# Nanobody substitutions against a DUF86 domain-containing protein

Target, a DUF86 domain-containing protein from the Terrabacteria group: MTSPETSPRLASIFDDIDDAADAGAELIGRGREAWDDDRLLRLAGEAVIGRIADAANRLPDSVKEVIPDVPWDDIRGIRILVDHIYHRIDYDELRETLDTDVPHLRERLRAWRSR

Starting nanobody (numbered sequentially, not by an antibody scheme): QVKLEESGGGLVQAGGSLRLSCAASGSIDSLRYMGWFRQAPGKEREFVADITLRSNSTYYADSVKGRFTIYRDNYKNTVYLQMNSLKPEDTAVYYCNAYSGTKSVNYWGQGTQVTVSS

Folding the sequences together gives this model.
Amino acid sequence: MTSPETSPRLASIFDDIDDAADAGAELIGRGREAWDDDRLLRLAGEAVIGRIADAANRLPDSVKEVIPDVPWDDIRGIRILVDHIYHRIDYDELRETLDTDVPHLRERLRAWRSR
Amino acid sequence: QVKLEESGGGLVQAGGSLRLSCAASGSIDSLRYMGWFRQAPGKEREFVADITLRSNSTYYADSVKGRFTIYRDNYKNTVYLQMNSLKPEDTAVYYCNAYSGTKSVNYWGQGTQVTVSS
């Protein structure tokens, strides 16, 4: 069981990741056709990824080292993807990230927070 | 305070199905998500599935994806776990869990035994 004494700062960071992951799941839940046809959904997906990357960057390295089974390198890759906004974003890859990597990150953090 | 009451566990043959229920009562307005963890003898408690109460977004452990479905009755504050295609390795005590974001606190039920025989 994870200690219930997570600091307020850490709890806020984890809550920010939870909120962004939920928004991402809502975007994915609207289906592939909606994603392909609605530029606003794709822009919202960019915002979701940006919020997750920013929250993960606020985590101290010492905390990242003790949370097992989280692909922190992939989270950094998500940040790099969003930072390429000046050229173009690969929206197929963004959708895959929202559909796969983000839910996995959220699940691992949820499991770790409940230990 | 939040109370969680589980039901629906039991003994079932491999390939069978069970449905677990968890009803929440008390100070439930602050809950962010409800779900299920399980613990087999000699193993750590592990995440199974949960559902976000504001959006009904669902999340599953890889070991149960495609076989288990979590859903809720919004009016009864009850969460269900439909477990299909059960395997002996699903044998465990299943615990209902609820999380309050404002208090950063987990609430746990007493657990219900699920036993899957070969």
């Amino acid at each position: 069981m994870t200690s219930p004494e997570t600091s307020p700062r850490l709890a806020s960071i984890f809550d920010d990741i939870d909120d962004a992951a939920d928004a991402g799941a809502e975007l994915i839940g609207r289906g592939r056709e909606a994603w392909d046809d609605d530029r606003l959904l794709r822009l919202a997906g960019e915002a979701v990824i940006g919020r997750i990357a920013d929250a993960a960057n606020r985590l101290p390295d010492s905390v990242k080292e003790v949370i097992p089974d989280v692909p922190w390198d992939d989270i950094r890759g998500i940040r790099i993807l969003v930072d390429h906004i000046y050229h173009r974003i690969d929206y197929d890859e963004l959708r895959e990230t929202l559909d796969t990597d983000v839910p996995h990150l959220r699940e691992r953090l949820r499991a770790w927070r409940s230990r | 305070q939040v109370k969680l009451e589980e039901s629906g566990g039991g003994l079932v043959q491999a390939g069978g199905s069970l449905r677990l229920s968890c009803a929440a009562s008390g100070s439930i307005d602050s809950l962010r998500y409800m779900g299920w963890f399980r613990q087999a003898p000699g193993k750590e408690r592990e995440f199974v599935a949960d559902i976000t109460l504001r959006s009904n977004s669902t999340y599953y452990a890889d070991s149960v994806k495609g076989r288990f479905t979590i859903y809720r009755d919004n009016y009864k504050n009850t969460v269900y776990l439909q477990m299909n295609s059960l395997k002996p390795e699903d044998t465990a005590v299943y615990y209902c869990n609820a999380y309050s974001g404002t208090k950063s606190v987990n609430y746990w039920g007493q657990g219900t035994q699920v036993t899957v025989s070969s």

All structures and binding effects described here were predicted by computation, and none was measured.

(1) Changing nanobody Tyr33 to Trp (CDR1) and Thr52 to Ser (CDR2) was predicted to weaken binding relative to the starting design, the current lead. Tyr33 had rested against target Asp18, Arg106 and Arg110, and Thr52 had hydrogen-bonded to and packed against target Asp22. The mutant could not be placed reliably, and the effects of the larger ring and the lost methyl group were not separable.

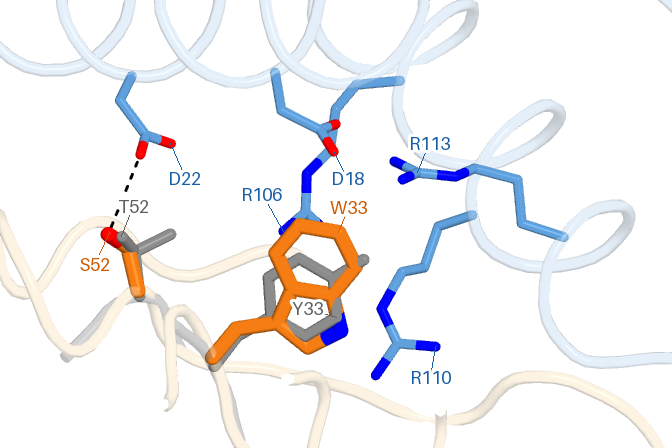
Tyr33 to Trp and Thr52 to Ser with target Asp18, Asp22, Arg106, Arg110 and Arg113 (old side chains gray, new ones orange, target residues blue). Throughout, dashed lines are the polar contacts of just the one model drawn; the text follows the consensus of the predictions, so the two can differ.

(2) With Ser55 to Ala (CDR2) and Tyr99 to Ser (CDR3), computed binding went down sharply. Ser55 had touched target Glu26, while Tyr99 had lain against target Arg113 and hydrogen-bonded to it. No dependable complex emerged. Losing an aromatic partner for the arginine was a plausible cause, although Ala55 may have contributed.

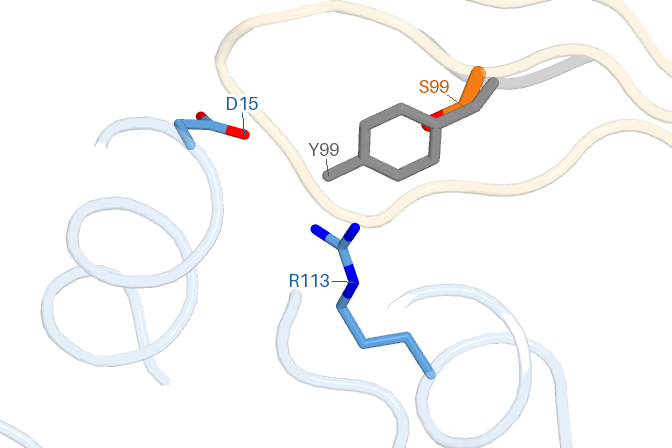
Tyr99 to Ser with target Asp15 and Arg113.

(3) The mutant combining Tyr59 to Asp (CDR2) and Asn106 to Gln (CDR3) ranked far worse, and its position on the target was uncertain. Tyr59 had hydrogen-bonded to target Asp22 and the Ala21 backbone, and packed against target Pro103 and Arg106. Nanobody Asn106 had only grazed target Arg110, Arg113 and Ser114, making the short, acidic Asp59 the likelier culprit.

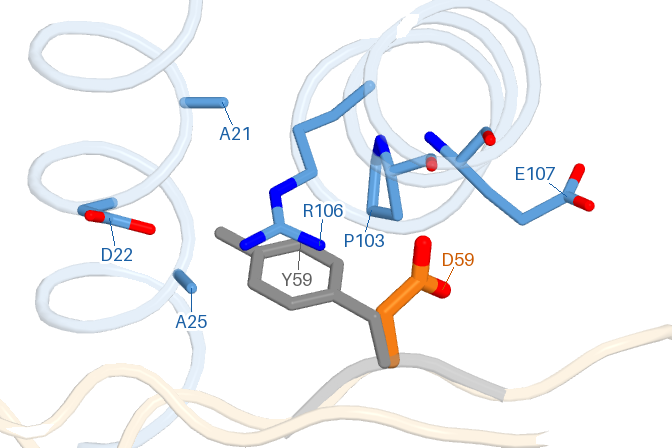
Tyr59 to Asp, laid onto the earlier design's pose, with target Ala21, Asp22, Ala25, Pro103, Arg106 and Glu107.

(4) Predicted affinity fell steeply with Tyr99 to Phe and Gly101 to Phe, both in CDR3. The first substitution removed the hydroxyl available to bond with target Arg113, and the second added bulk where glycine had brushed target Asp15. Either could have accounted for the absence of a well-defined complex.

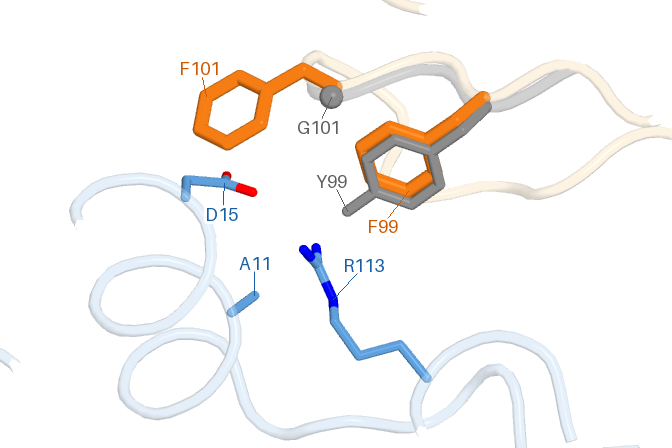
Tyr99 to Phe and Gly101 to Phe, laid onto the earlier design's pose, with target Ala11, Asp15 and Arg113.

(5) Arg32 to Ser, alone in CDR1, left the nanobody much less likely to bind, by the model. The arginine had packed against target Asp15 and formed salt bridges with Asp15 and Asp19. Serine, short and neutral, had no trustworthy placement, suggesting that this acidic patch needed a long, positive side chain.

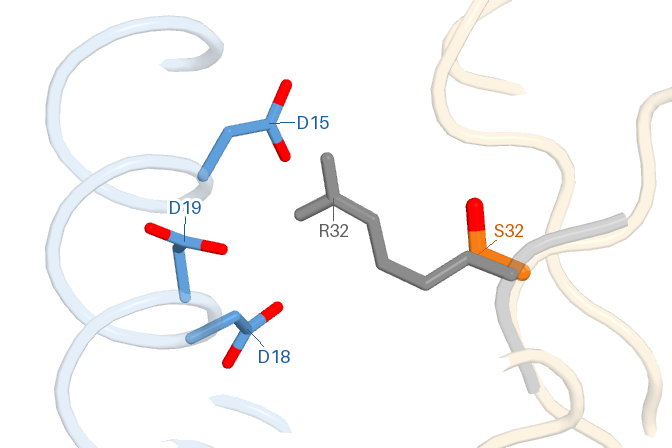
Arg32 to Ser with target Asp15, Asp18 and Asp19.

(6) Ser55 to Asp was predicted to weaken binding greatly. The small, neutral serine had sat against target Glu26, so a carboxylate there probably brought like charges together. The binding mode was left unresolved.

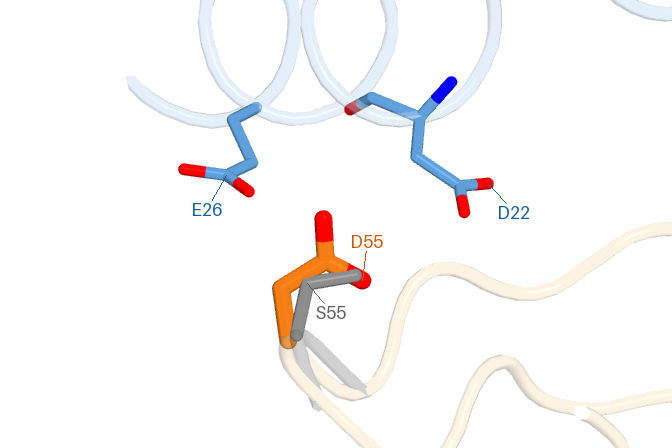
Ser55 to Asp, laid onto the earlier design's pose, with target Asp22 and Glu26.

(7) Replacing Asn97 with Tyr in CDR3 sent computed binding far down. The compact amide had hydrogen-bonded to target Arg110. The mutant gave no reliable arrangement, perhaps because the much larger ring could not keep that bond or fit the space.

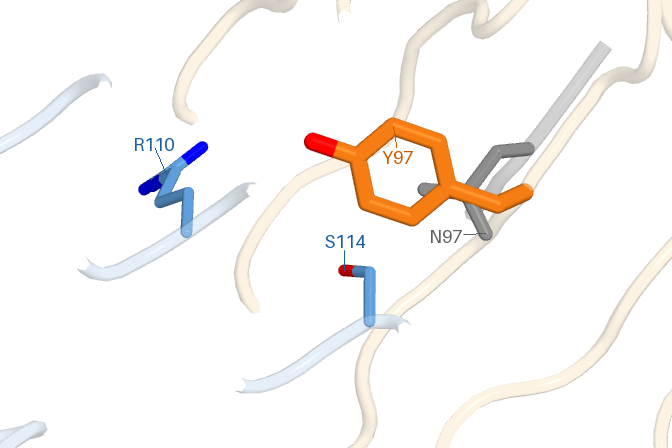
Asn97 to Tyr with target Arg110 and Ser114.

(8) Ser57 to Lys, in CDR2, ranked far worse and could not be positioned with confidence. Serine had made only glancing contact with target Asp22, Ala25 and Glu26. A positive charge might have been expected to suit the two acids, and the contacts did not explain the loss.

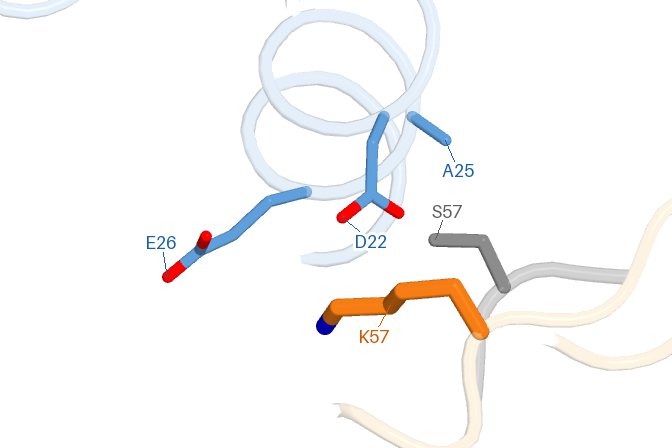
Ser57 to Lys with target Asp22, Ala25 and Glu26.

(9) When Arg32 to Ser was paired with Thr52 to Asn, predicted affinity again fell heavily. Neither the salt bridges to target Asp15 and Asp19 nor the hydrogen bond to Asp22 had a dependable modelled counterpart. Because Ser32 alone had been enough for such a loss, the mutant said little about Asn52.

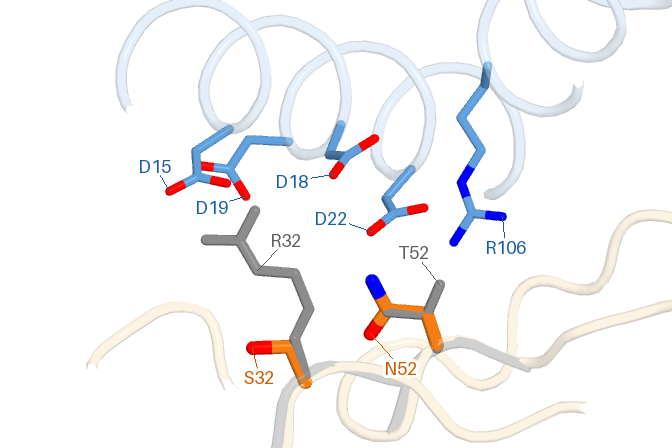
Arg32 to Ser and Thr52 to Asn, laid onto the earlier design's pose, with target Asp15, Asp18, Asp19, Asp22 and Arg106.

(10) Tyr59 to Asn made binding less likely, by the model, and left the complex poorly defined. Asparagine could still form hydrogen bonds, but presumably lacked the reach to target Ala21 and Asp22 and the ring surface for Pro103 and Arg106. Added negative charge was thus not the only way to disturb this position.

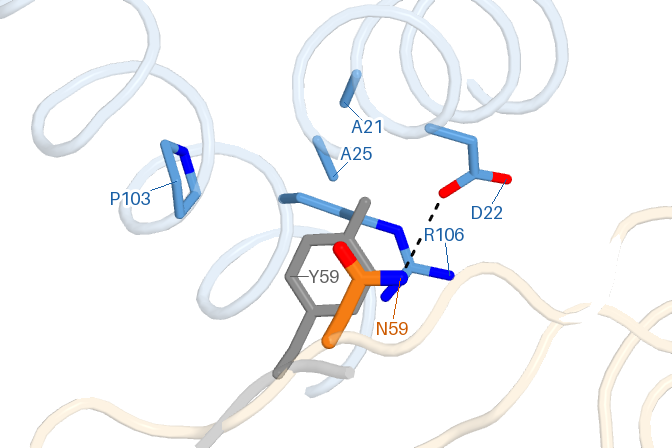
Tyr59 to Asn with target Ala21, Asp22, Ala25, Pro103 and Arg106.

(11) Computed binding dropped markedly with Tyr33 to His, and no convincing placement was found. The smaller, more polar imidazole probably covered target Asp18, Arg106 and Arg110 less well than tyrosine had. The starting design remained the current lead.

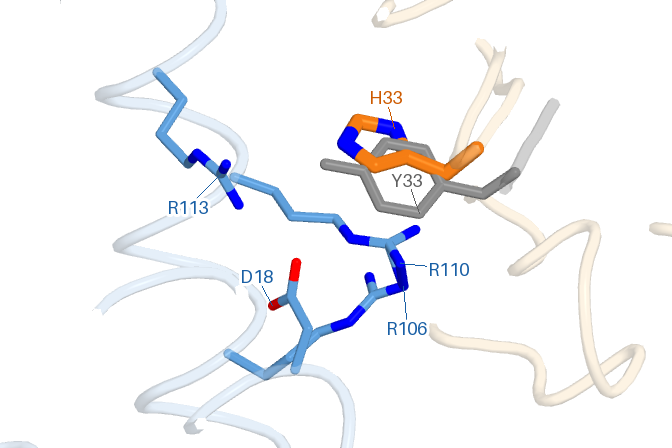
Tyr33 to His with target Asp18, Arg106, Arg110 and Arg113.

(12) Thr52 to Asn together with Lys103 to Ser (CDR3) was predicted to strengthen binding, and this mutant became the current lead. Asn52 kept the hydrogen bond to target Asp22 but not threonine's packing, and nanobody position 103 had no consistent target contact before or after. Nearby, Arg32 gained packing on target Asp18 and a salt bridge to Asp22, and Tyr33 gained a hydrogen bond to Asp22. This richer network may have explained the gain, though neither substitution was tested alone.

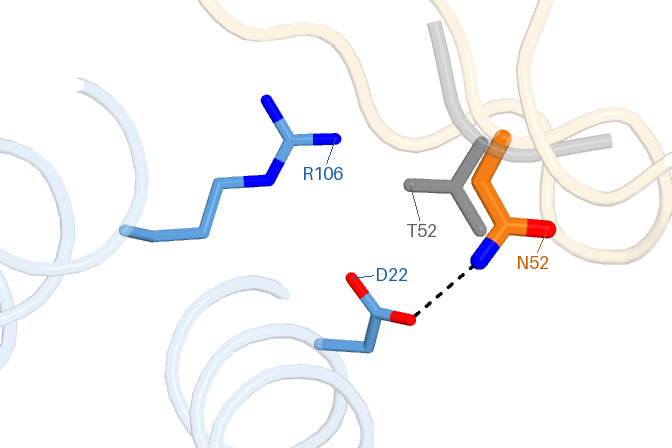
Thr52 to Asn with target Asp22 and Arg106.

(13) Introduced into the new lead, Arg32 to Ala ranked far worse. Arginine had by then bridged to target Asp15, Asp19 and Asp22 and packed on Asp18. Alanine could supply no such charge pairing and gave no reliable complex, consistent with the result for serine.

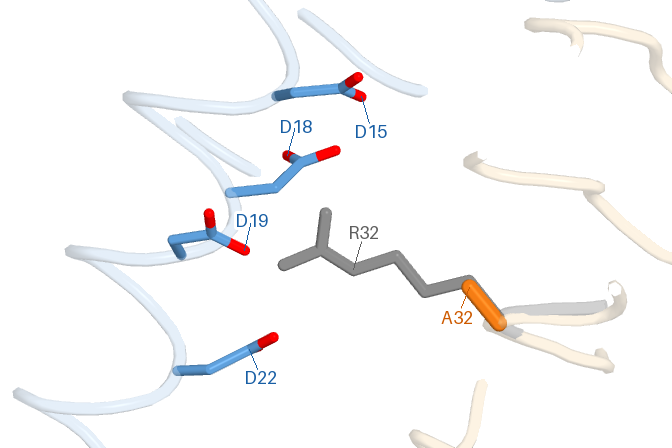
Arg32 to Ala, laid onto the earlier design's pose, with target Asp15, Asp18, Asp19 and Asp22.

(14) Asp50 to Glu with Tyr59 to Asp, both in CDR2, caused a large fall in predicted affinity. Asp50 had formed salt bridges with target Arg106 and Arg110, while Tyr59 had hydrogen-bonded to the side chain and backbone of target Asp22 and leaned on Arg106. The mutant's orientation was uncertain, and losing the tyrosine obscured any effect of lengthening the acid at position 50.

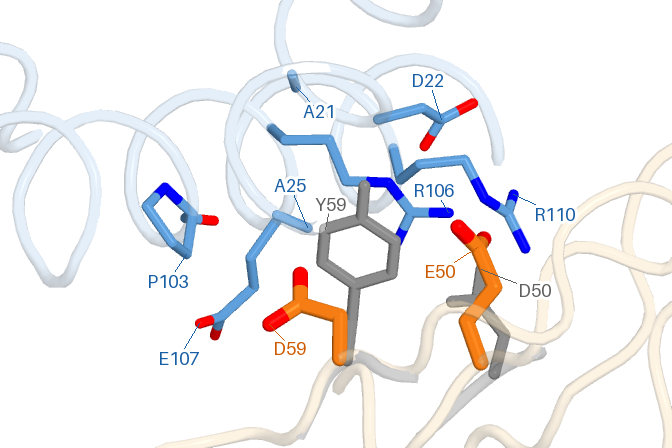
Asp50 to Glu and Tyr59 to Asp, laid onto the earlier design's pose, with target Ala21, Asp22, Ala25, Pro103, Arg106, Glu107 and Arg110.

(15) The mutant carrying Ser57 to Met and Tyr59 to Asp was far less likely to bind, by the model, and lacked a credible placement. Ser57 had only skimmed target Asp22, Ala25 and Glu26, whereas Tyr59 had engaged Asp22 and Arg106 closely. Every replacement of Tyr59 had accompanied a loss, so methionine could not be judged separately.

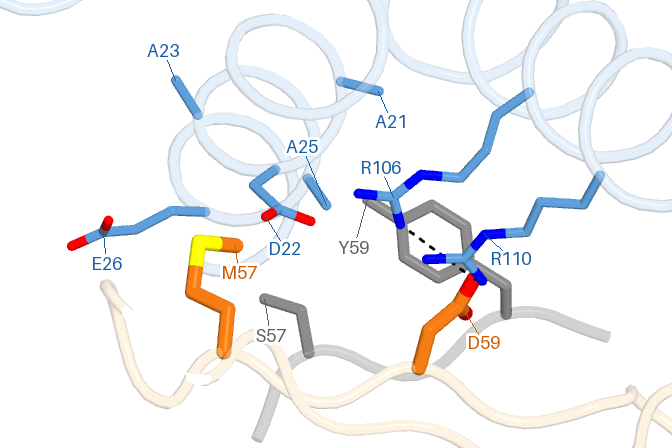
Ser57 to Met and Tyr59 to Asp with target Ala21, Asp22, Ala23, Ala25, Glu26, Arg106 and Arg110.

(16) Asn56 to Gly, in CDR2, raised computed binding and was carried forward in the current lead. Neither residue touched the target consistently, so contacts offered no explanation. Glycine may have eased a backbone turn in the loop.

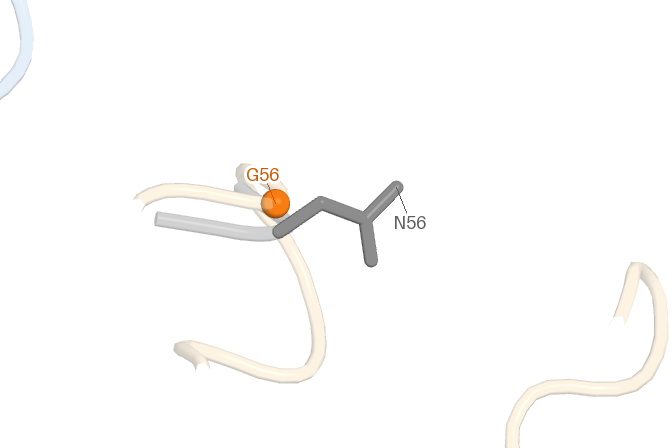
Asn56 to Gly, with no target residue close enough to be drawn.

(17) With Ser57 to Ile, predicted affinity rose, and the substitution was retained. Isoleucine packed against target Asp22, Ala25 and Glu26, which serine had scarcely reached. Arg32 also regained its salt bridge to target Asp15 and added packing on Asp19. Given the result with lysine, a branched, nonpolar side chain seemed to suit the alanine and the acids' carbon atoms better than a long, charged one.

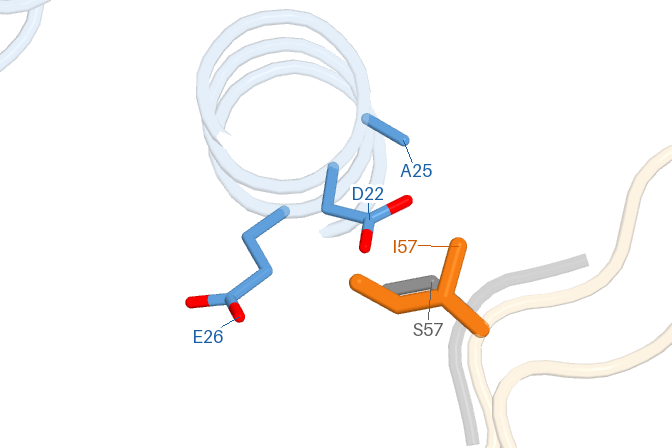
Ser57 to Ile with target Asp22, Ala25 and Glu26.

Mutant 17 was the best design overall, carrying Thr52 to Asn, Asn56 to Gly, Ser57 to Ile and Lys103 to Ser. It ranked far better than the starting nanobody, and its interface was predicted with confidence.

Final nanobody: QVKLEESGGGLVQAGGSLRLSCAASGSIDSLRYMGWFRQAPGKEREFVADINLRSGITYYADSVKGRFTIYRDNYKNTVYLQMNSLKPEDTAVYYCNAYSGTSSVNYWGQGTQVTVSS

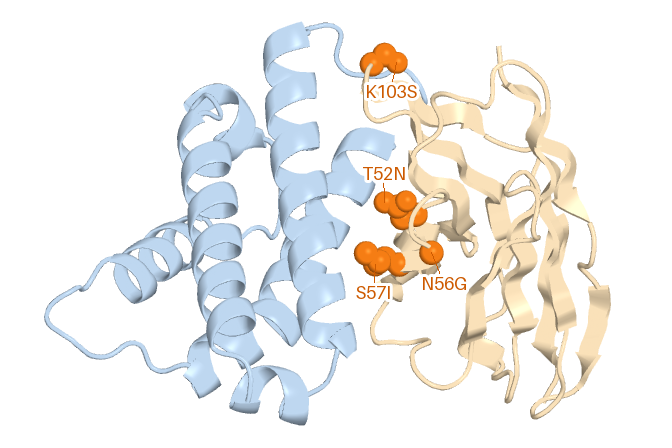
The whole final complex, with the target pale blue, the nanobody pale orange and side chains that differ from the start as orange spheres.

The predictions favored a binder matched to a largely helical surface with an acidic and a basic side. On the acidic side, they favored a long, positive Arg32 for target Asp15, Asp19 and Asp22, with Tyr33, Asn52 and Tyr59 also hydrogen-bonding to Asp22. The rings of Tyr33 and Tyr59 reached across to target Arg106. Nonpolar Ile57 suited the patch around target Ala25, with glycine preferred just before it.

On the basic side, acidic Asp50 paired with target Arg106 and Arg110, compact Asn97 bonded to Arg110, and aromatic Tyr99 engaged Arg113, although the roles of Asp50 and Tyr99 were never tested singly. Framework residues contributed untested contacts: Phe37, Phe47 and Trp108 packed along the target helix from Glu107 to Ser114, Glu44 paired with target Arg115, and Asp62 bonded to target His104.

The predictions disfavored small neutral residues at nanobody position 32, smaller polar replacements for Tyr33 or Tyr59, an acid at 55, lysine at 57 and a bulky ring at 97. They favored preserving the existing salt bridges and tyrosines while refining the less engaged CDR2 positions.